# Side-chain swaps in a nanobody against a Hydrogenibacillus cupin

An arginine on one strand of the target lay at the centre of the binding site, where it met a salt bridge, backbone hydrogen bonds and hydrophobic packing. The target was a cupin type-2 domain-containing protein from Hydrogenibacillus schlegelii, and the binder was a nanobody, numbered sequentially along its chain. All structures and outcomes were computed from models of the interface, and none was measured.

Target sequence: MPQKMLLSEAFSIPADRPFRRIWRRDDPRTDVLIGLKPAQRIPEHSHPGSEVMLLMLQGKLQVTLSGEIIELSVGELLRASGDDQLALDNVGEIDAYVLVILQEHH

Starting nanobody: QVKLEESGGGLVQAGGSLRLSCAASGSISEINNMGWFRQAPGKEREFVADILLAIGWEYYADSVKGRFTIYRDNYKNTVYLQMNSLKPEDTAVYYCNAELEGGPGEYWGQGTQVTVSS

Predicted starting complex, target first:
């Protein structure tokens, strides 16, 4: 059954933490919708045994990937190994939304 | 409906450790994340930590990062908060919280008291 969502209407990003919501889980794939207000961040973490893809939906992020800093803006995709340390920072002036796709290797 | 039951609170000396548990029952397949908030007397309730149940992705408030660890059981219906290096400022009622996938919906436990003596 198809599902459709308008991000700005469906969710409110908390003032004290990032928004993180499972959109789809269908092993070996998990889709996580992330929302960050300006100056919010997700600190360094990894997803061992997975491949990670980020699709920027709104705003911009500074992505830190094992020490390398990459700017990610609307319409850009970033693909990386889940074994790398990943951090996300909203360095912009508006709310940022990104879709994170995790593909586990079995 | 989801029901949350906390346990593991108590009195502990500064520098000590406690582990809180929160067990969810009912419609647990709809839970996106579970976590902990705390409220000290005369203060506003504050976020402590949560975890996305499906993938084990943790998030911590700065005040507890490095001292507290949140984790889930294999059935993904119970979360634990391991609290190490406890300080008197950690004294509060700790509340379990669960948020639902797909919409505005959350559930709260009744709270468990944690008291850290100096």
């Amino acid at each position: 059954m198809p599902q459709k969502m308008l991000l700005s209407e469906a969710f409110s990003i908390p003032a004290d933490r990032p928004f993180r919501r499972i959109w789809r889980r269908d092993d070996p794939r998990t889709d996580v919708l992330i929302g960050l207000k300006p100056a919010q961040r997700i600190p360094e973490h990894s997803h061992p045994g997975s491949e990670v893809m980020l699709l920027m939906l709104q705003g911009k992020l500074q992505v830190t990937l094992s020490g390398e800093i990459i700017e990610l803006s609307v319409g850009e995709l970033l693909r990386a190994s889940g074994d790398d340390q990943l951090a996300l920072d909203n360095v912009g002036e508006i709310d940022a939304y990104v879709l994170v796709i995790l593909q586990e290797h079995h | 409906q989801v029901k949350l039951e906390e346990s593991g609170g108590g009195l502990v000396q500064a520098g000590g450790s406690l582990r809180l548990s929160c067990a969810a029952s009912g419609s647990i397949s709809e839970i996106n994340n579970m976590g902990w908030f705390r409220q000290a007397p005369g203060k506003e309730r504050e976020f402590v930590a949560d975890i996305l149940l499906a993938i084990g992705w943790e998030y911590y408030a700065d005040s507890v990062k490095g001292r507290f660890t949140i984790y889930r059981d294999n059935y993904k219906n119970t979360v634990y908060l391991q609290m190490n290096s406890l300080k008197p400022e950690d004294t509060a009622v700790y509340y379990c919280n669960a948020e639902l996938e797909g919409g505005p919906g959350e559930y709260w436990g009744q709270g468990t008291q944690v008291t850290v003596s100096s």

That arginine was the target's Arg20. Every swap was made in the binder, and each design was built on and compared with the best one so far, called the reference.

## 1. Positions 32 and 102

After swapping asparagine 32 to aspartate and glycine 102 to leucine, the binder was predicted to hold the target about as tightly as the reference did. In CDR1, Asn32 had hydrogen-bonded to the backbone of target Arg20 and Ile22. Aspartate lost the Arg20 bond but formed a salt bridge with target Arg21, while the new CDR3 leucine packed against target Trp23. Binder Glu99 lost its salt bridge to target Arg17, so gains and losses may have cancelled. Neither swap was kept.

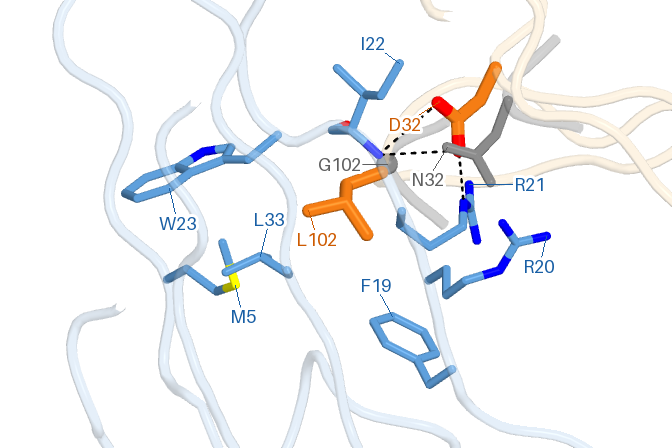
Asparagine 32 to aspartate and glycine 102 to leucine near target Arg20, Arg21, Ile22 and Trp23, with old side chains gray, new ones orange and target residues blue. These views use one predicted model apiece and draw its polar contacts as dashes; the text goes by what most predictions agree on, which may be fewer bonds.

## 2. Position 52

With leucine 52 to tryptophan, predicted affinity was severely compromised. This CDR2 leucine had rested against target Arg20 and Ile22, and the variant could not be placed reliably. The indole was probably too large for the space.

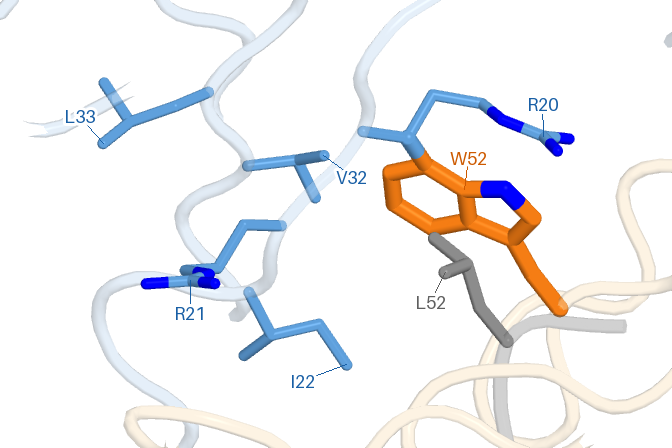
Leucine 52 to tryptophan beside target Arg20 and Ile22.

## 3. Positions 58, 99 and 103

For glutamate 58 to proline, glutamate 99 to alanine and glycine 103 to threonine, the predicted outcome was no real change in affinity. Position 58 still only grazed target Arg20, and Thr103 made no lasting contact. Ala99 gave up the salt bridges to target Arg17 and Arg21, which were either worth little or offset by another swap. The reference stood.

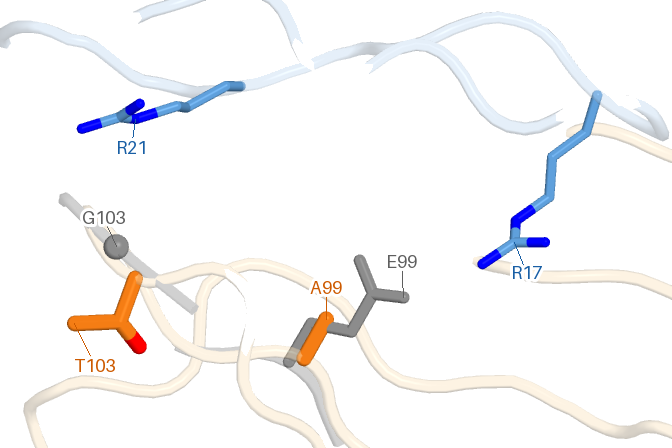
Glutamate 99 to alanine and glycine 103 to threonine near target Arg17 and Arg21.

## 4. Positions 50 and 59

Predicted affinity for the variant with aspartate 50 to tyrosine and tyrosine 59 to valine fell steeply. In CDR2, Asp50 had paired with the charge of target Arg20, and Tyr59 had lain against target Arg17, Pro18 and Pro43. No dependable complex emerged, and either loss could have been responsible.

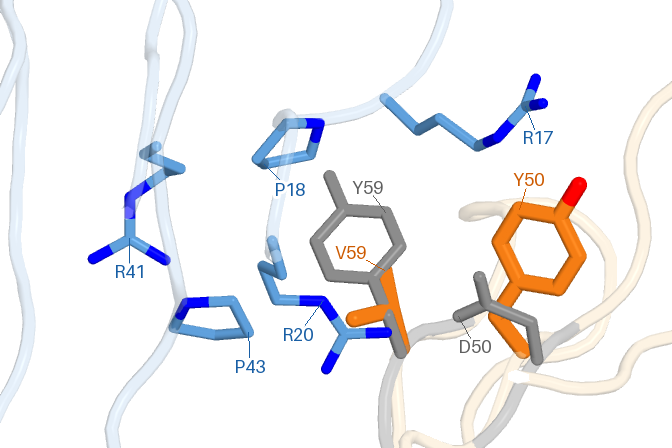
Aspartate 50 to tyrosine and tyrosine 59 to valine, laid onto the earlier pose near target Arg17, Pro18, Arg20 and Pro43.

## 5. Positions 59 and 100

After tyrosine 59 to proline and leucine 100 to histidine, the binder was expected to hold on far more loosely than the reference. Its placement became uncertain. Leu100 had only brushed target Arg21, so the likelier cause was proline, which removed the aromatic ring and may have distorted the backbone.

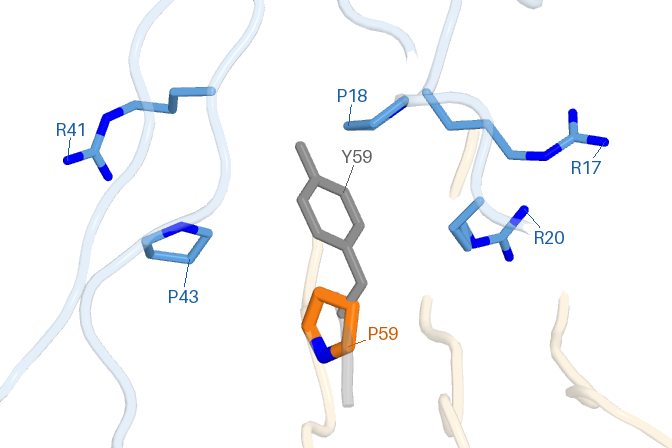
Tyrosine 59 to proline near target Arg17, Pro18 and Pro43.

## 6. Positions 100 and 101

With leucine 100 to methionine and glutamate 101 to leucine, predicted affinity improved. Both CDR3 positions had skimmed target Arg21, as Met100 still did. Leu101 now packed against target Ile22, although binder Ala54 lost contact with target Arg25. The new hydrophobic pairing was a plausible cause, but neither swap was tested alone. This design became the reference.

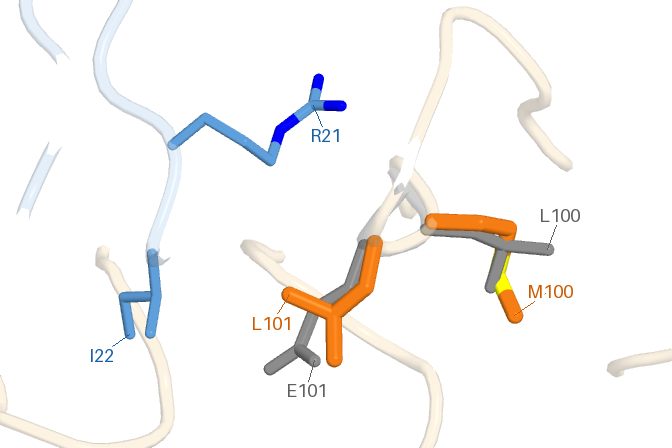
Leucine 100 to methionine and glutamate 101 to leucine beside target Arg21 and Ile22.

## 7. Positions 32, 101 and 102

Swapping asparagine 32 to lysine, leucine 101 to glutamate and glycine 102 to glutamine brought a large predicted loss of affinity. No trustworthy pose was found. Lysine may have broken the backbone hydrogen bonds of Asn32 while bringing positive charge near target Arg21, and glutamate removed the leucine that had met target Ile22. Gly102 had no stable contact to lose.

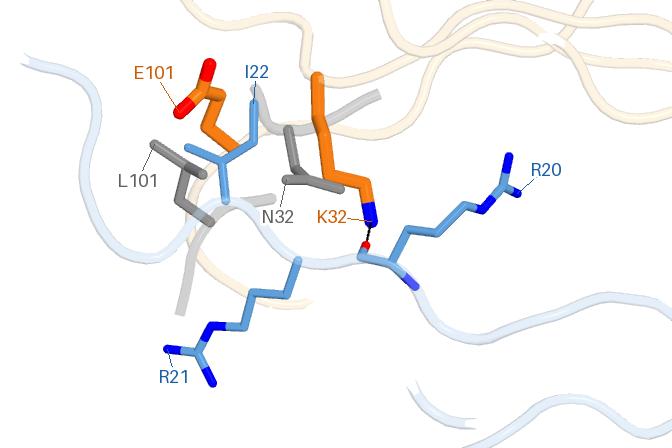
Asparagine 32 to lysine and leucine 101 to glutamate near target Arg20, Arg21 and Ile22.

## 8. Position 58

Predicted affinity for the glutamate 58 to proline variant went up. Both residues made only glancing contact with target Arg20, so contacts did not explain the gain. Proline may have stiffened CDR2 between binder Trp57 and Tyr59; in design 3, the other swaps or the earlier background could have hidden this benefit. Pro58 joined the reference.

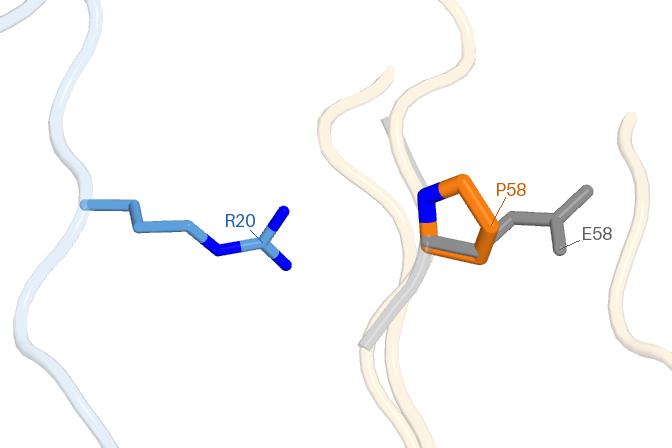
Glutamate 58 to proline beside target Arg20.

## 9. Positions 32, 55 and 58

After asparagine 32 to tyrosine, isoleucine 55 to histidine and proline 58 to tryptophan, the modelled hold on the target was much looser than that of the reference. The complex was poorly defined. Rings had replaced the small hydrogen-bonding Asn32, the new proline, and an isoleucine that had nestled against target Ile22 and Thr30. Crowding was plausible, but no single swap could be blamed.

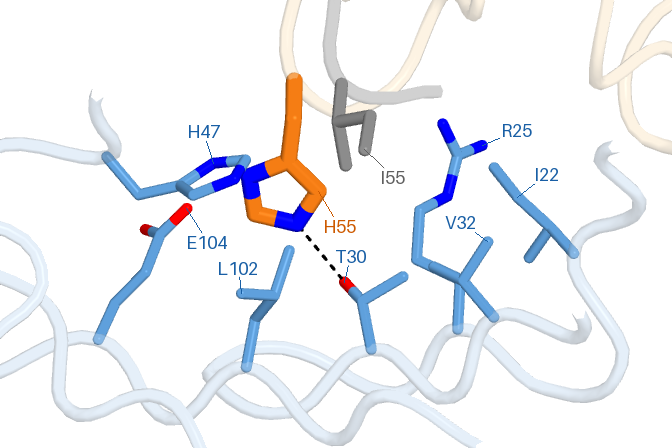
Isoleucine 55 to histidine near target Ile22, Arg25 and Thr30.

## 10. Positions 32, 59 and 101

With asparagine 32 to leucine, tyrosine 59 to leucine and leucine 101 to phenylalanine, expected affinity was badly compromised. The binder found no convincing placement. Leu32 had no polar group for the target backbone, Leu59 lacked a flat face for the target prolines, and Phe101 added bulk beside target Ile22. Any of these may have contributed.

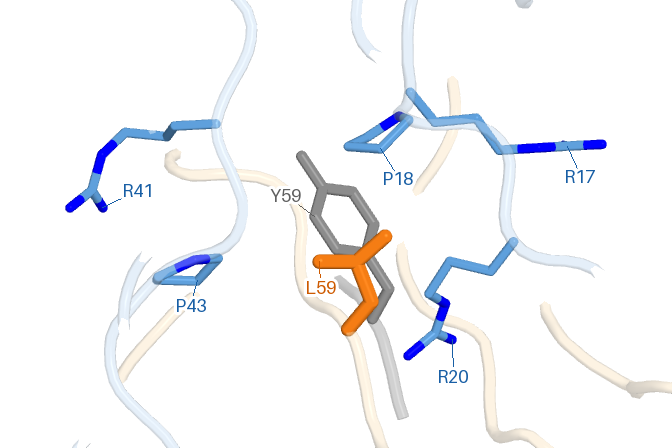
Tyrosine 59 to leucine near target Arg17, Pro18 and Pro43.

## 11. Positions 52 and 101

For leucine 52 to tryptophan and leucine 101 to asparagine, the predicted outcome was a major loss of affinity. Both leucines had contacted target Ile22, and the pose became unreliable without them. Trp52 alone had done this in design 2, so little could be inferred about Asn101.

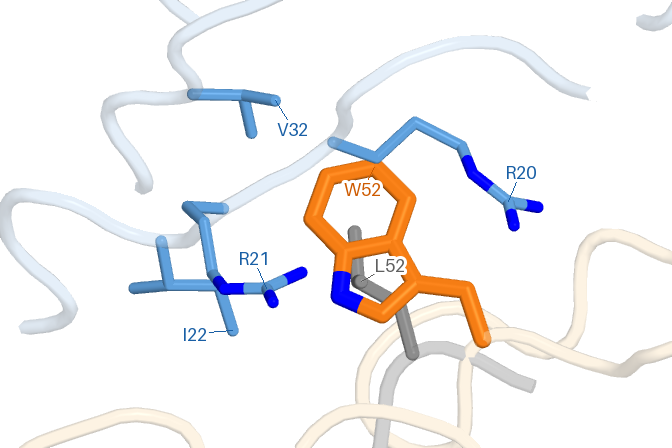
Leucine 52 to tryptophan beside target Arg20, Ile22 and Val32.

## 12. Positions 50 and 55

Computed affinity for the variant with aspartate 50 to asparagine and isoleucine 55 to aspartate dropped sharply. Asn50 reduced the salt bridge with target Arg20 to a hydrogen bond. Asp55 left target Ile22 and Thr30 and merely grazed target His47. Losing the charge pair and placing a carboxylate by a largely nonpolar patch could each have been costly.

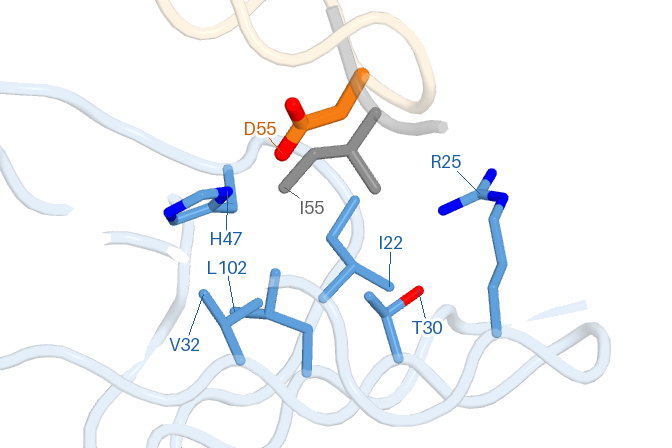
Isoleucine 55 to aspartate near target Ile22, Thr30 and His47.

## 13. Positions 34, 102 and 105

After methionine 34 to isoleucine, glycine 102 to arginine and glycine 105 to aspartate, the binder was predicted to hold on more tightly than the reference. Arg102 gained light contact with target Gln3 and Trp23, while binder positions 34 and 105 had no steady contact before or after. This explained little, though replacing glycines may have steadied CDR3. All three swaps entered the reference.

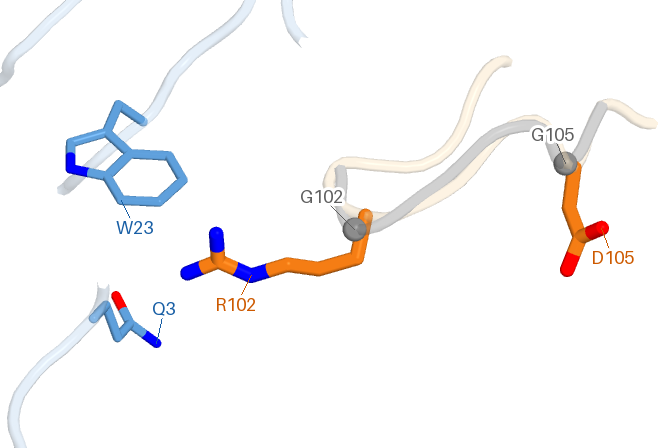
Glycine 102 to arginine and glycine 105 to aspartate, with target Gln3 and Trp23.

## 14. Positions 57 and 59

With tryptophan 57 to threonine and tyrosine 59 to serine, predicted affinity was heavily compromised. Trp57 had packed among target Arg20, Ile34, Ile42, His45 and His47, with a backbone hydrogen bond to Arg20. Small polar residues probably could not fill the space left by it and Tyr59, and no credible pose remained.

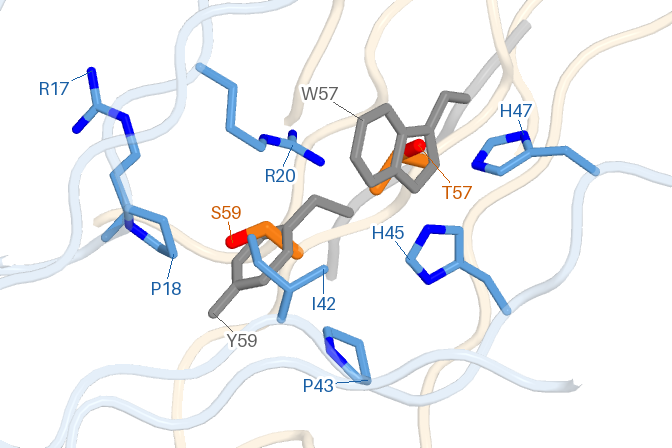
Tryptophan 57 to threonine and tyrosine 59 to serine near target Pro18, Arg20, Ile42, His45 and His47.

## 15. Positions 54 and 59

Alanine 54 to tryptophan with tyrosine 59 to asparagine gave a large predicted loss of affinity. Trp54 kept the alanine's contact with target Arg25 and added Ile22. Binder Trp57 gained a hydrogen bond to target His45, and Pro58 a backbone one to target Arg20. Asn59, however, only skimmed target Arg17, Pro18 and Arg20. The missing ring may have outweighed the gains, although Trp54 could also have carried a cost.

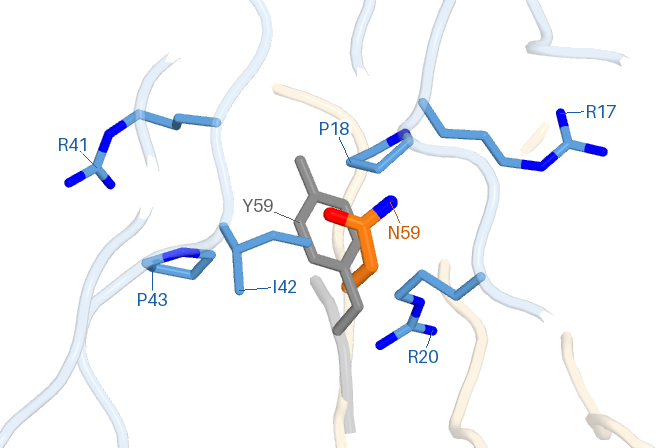
Tyrosine 59 to asparagine near target Arg17, Pro18, Arg20 and Pro43.

## 16. Position 59

Predicted affinity for the tyrosine 59 to methionine variant went down. Methionine kept target Pro18 but exchanged Arg17 and Pro43 for Arg20 and Ile42, and binder Leu52 lost contact with target Ile22. This isolated swap suggested that a flexible hydrophobic chain could only partly replace the flat ring.

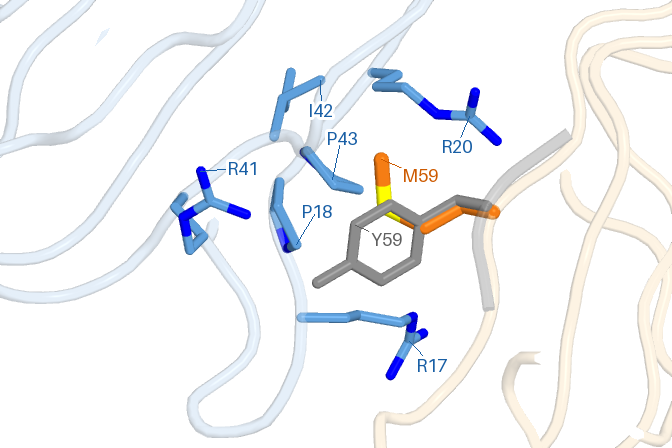
Tyrosine 59 to methionine near target Arg17, Pro18, Arg20, Ile42 and Pro43.

## 17. Position 102

After arginine 102 to tyrosine, the binder was expected to hold on more loosely than the reference. Tyrosine still brushed target Gln3 but no longer reached Trp23. So faint a contact hardly accounted for the decline, and arginine was retained.

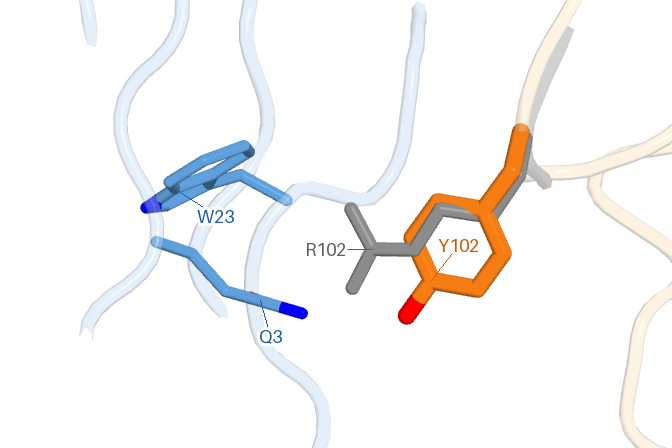
Arginine 102 to tyrosine near target Gln3 and Trp23.

## What the predictions favored

Design 13 was the best overall, with a confidently modelled interface and far stronger predicted binding than the start. It carried Ile34, Pro58, Met100, Leu101, Arg102 and Asp105.

Final nanobody: QVKLEESGGGLVQAGGSLRLSCAASGSISEINNIGWFRQAPGKEREFVADILLAIGWPYYADSVKGRFTIYRDNYKNTVYLQMNSLKPEDTAVYYCNAEMLRGPDEYWGQGTQVTVSS

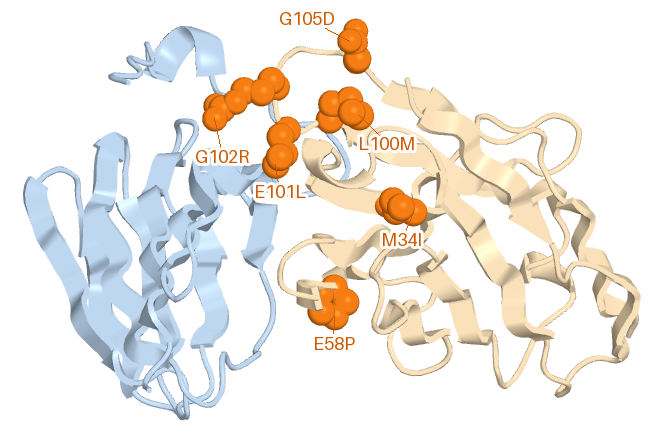
The final complex, with the target pale blue, the binder pale orange and side chains differing from the start as orange spheres.

The predictions favored preserving the CDR2 core: an acid at binder position 50 for target Arg20, a leucine-sized residue at 52, a hydrophobic one at 55, and aromatic rings at 57 and 59. The evidence was clearest for Leu52 and Tyr59, which were swapped alone. Position 32 appeared to need a small polar side chain for the target backbone. Around this core, the models preferred proline at 58, arginine over tyrosine at 102 and, less certainly, leucine at 101 against target Ile22. Framework Phe37 and Phe47, which packed against target Arg17, went untested.

The predictions argued against extra bulk at binder position 52 and against removing the ring at 59. Designs with a large or nonpolar residue at 32, no charge at 50, a polar residue at 55 or a small one at 57 also fared poorly in the models, though always alongside other swaps.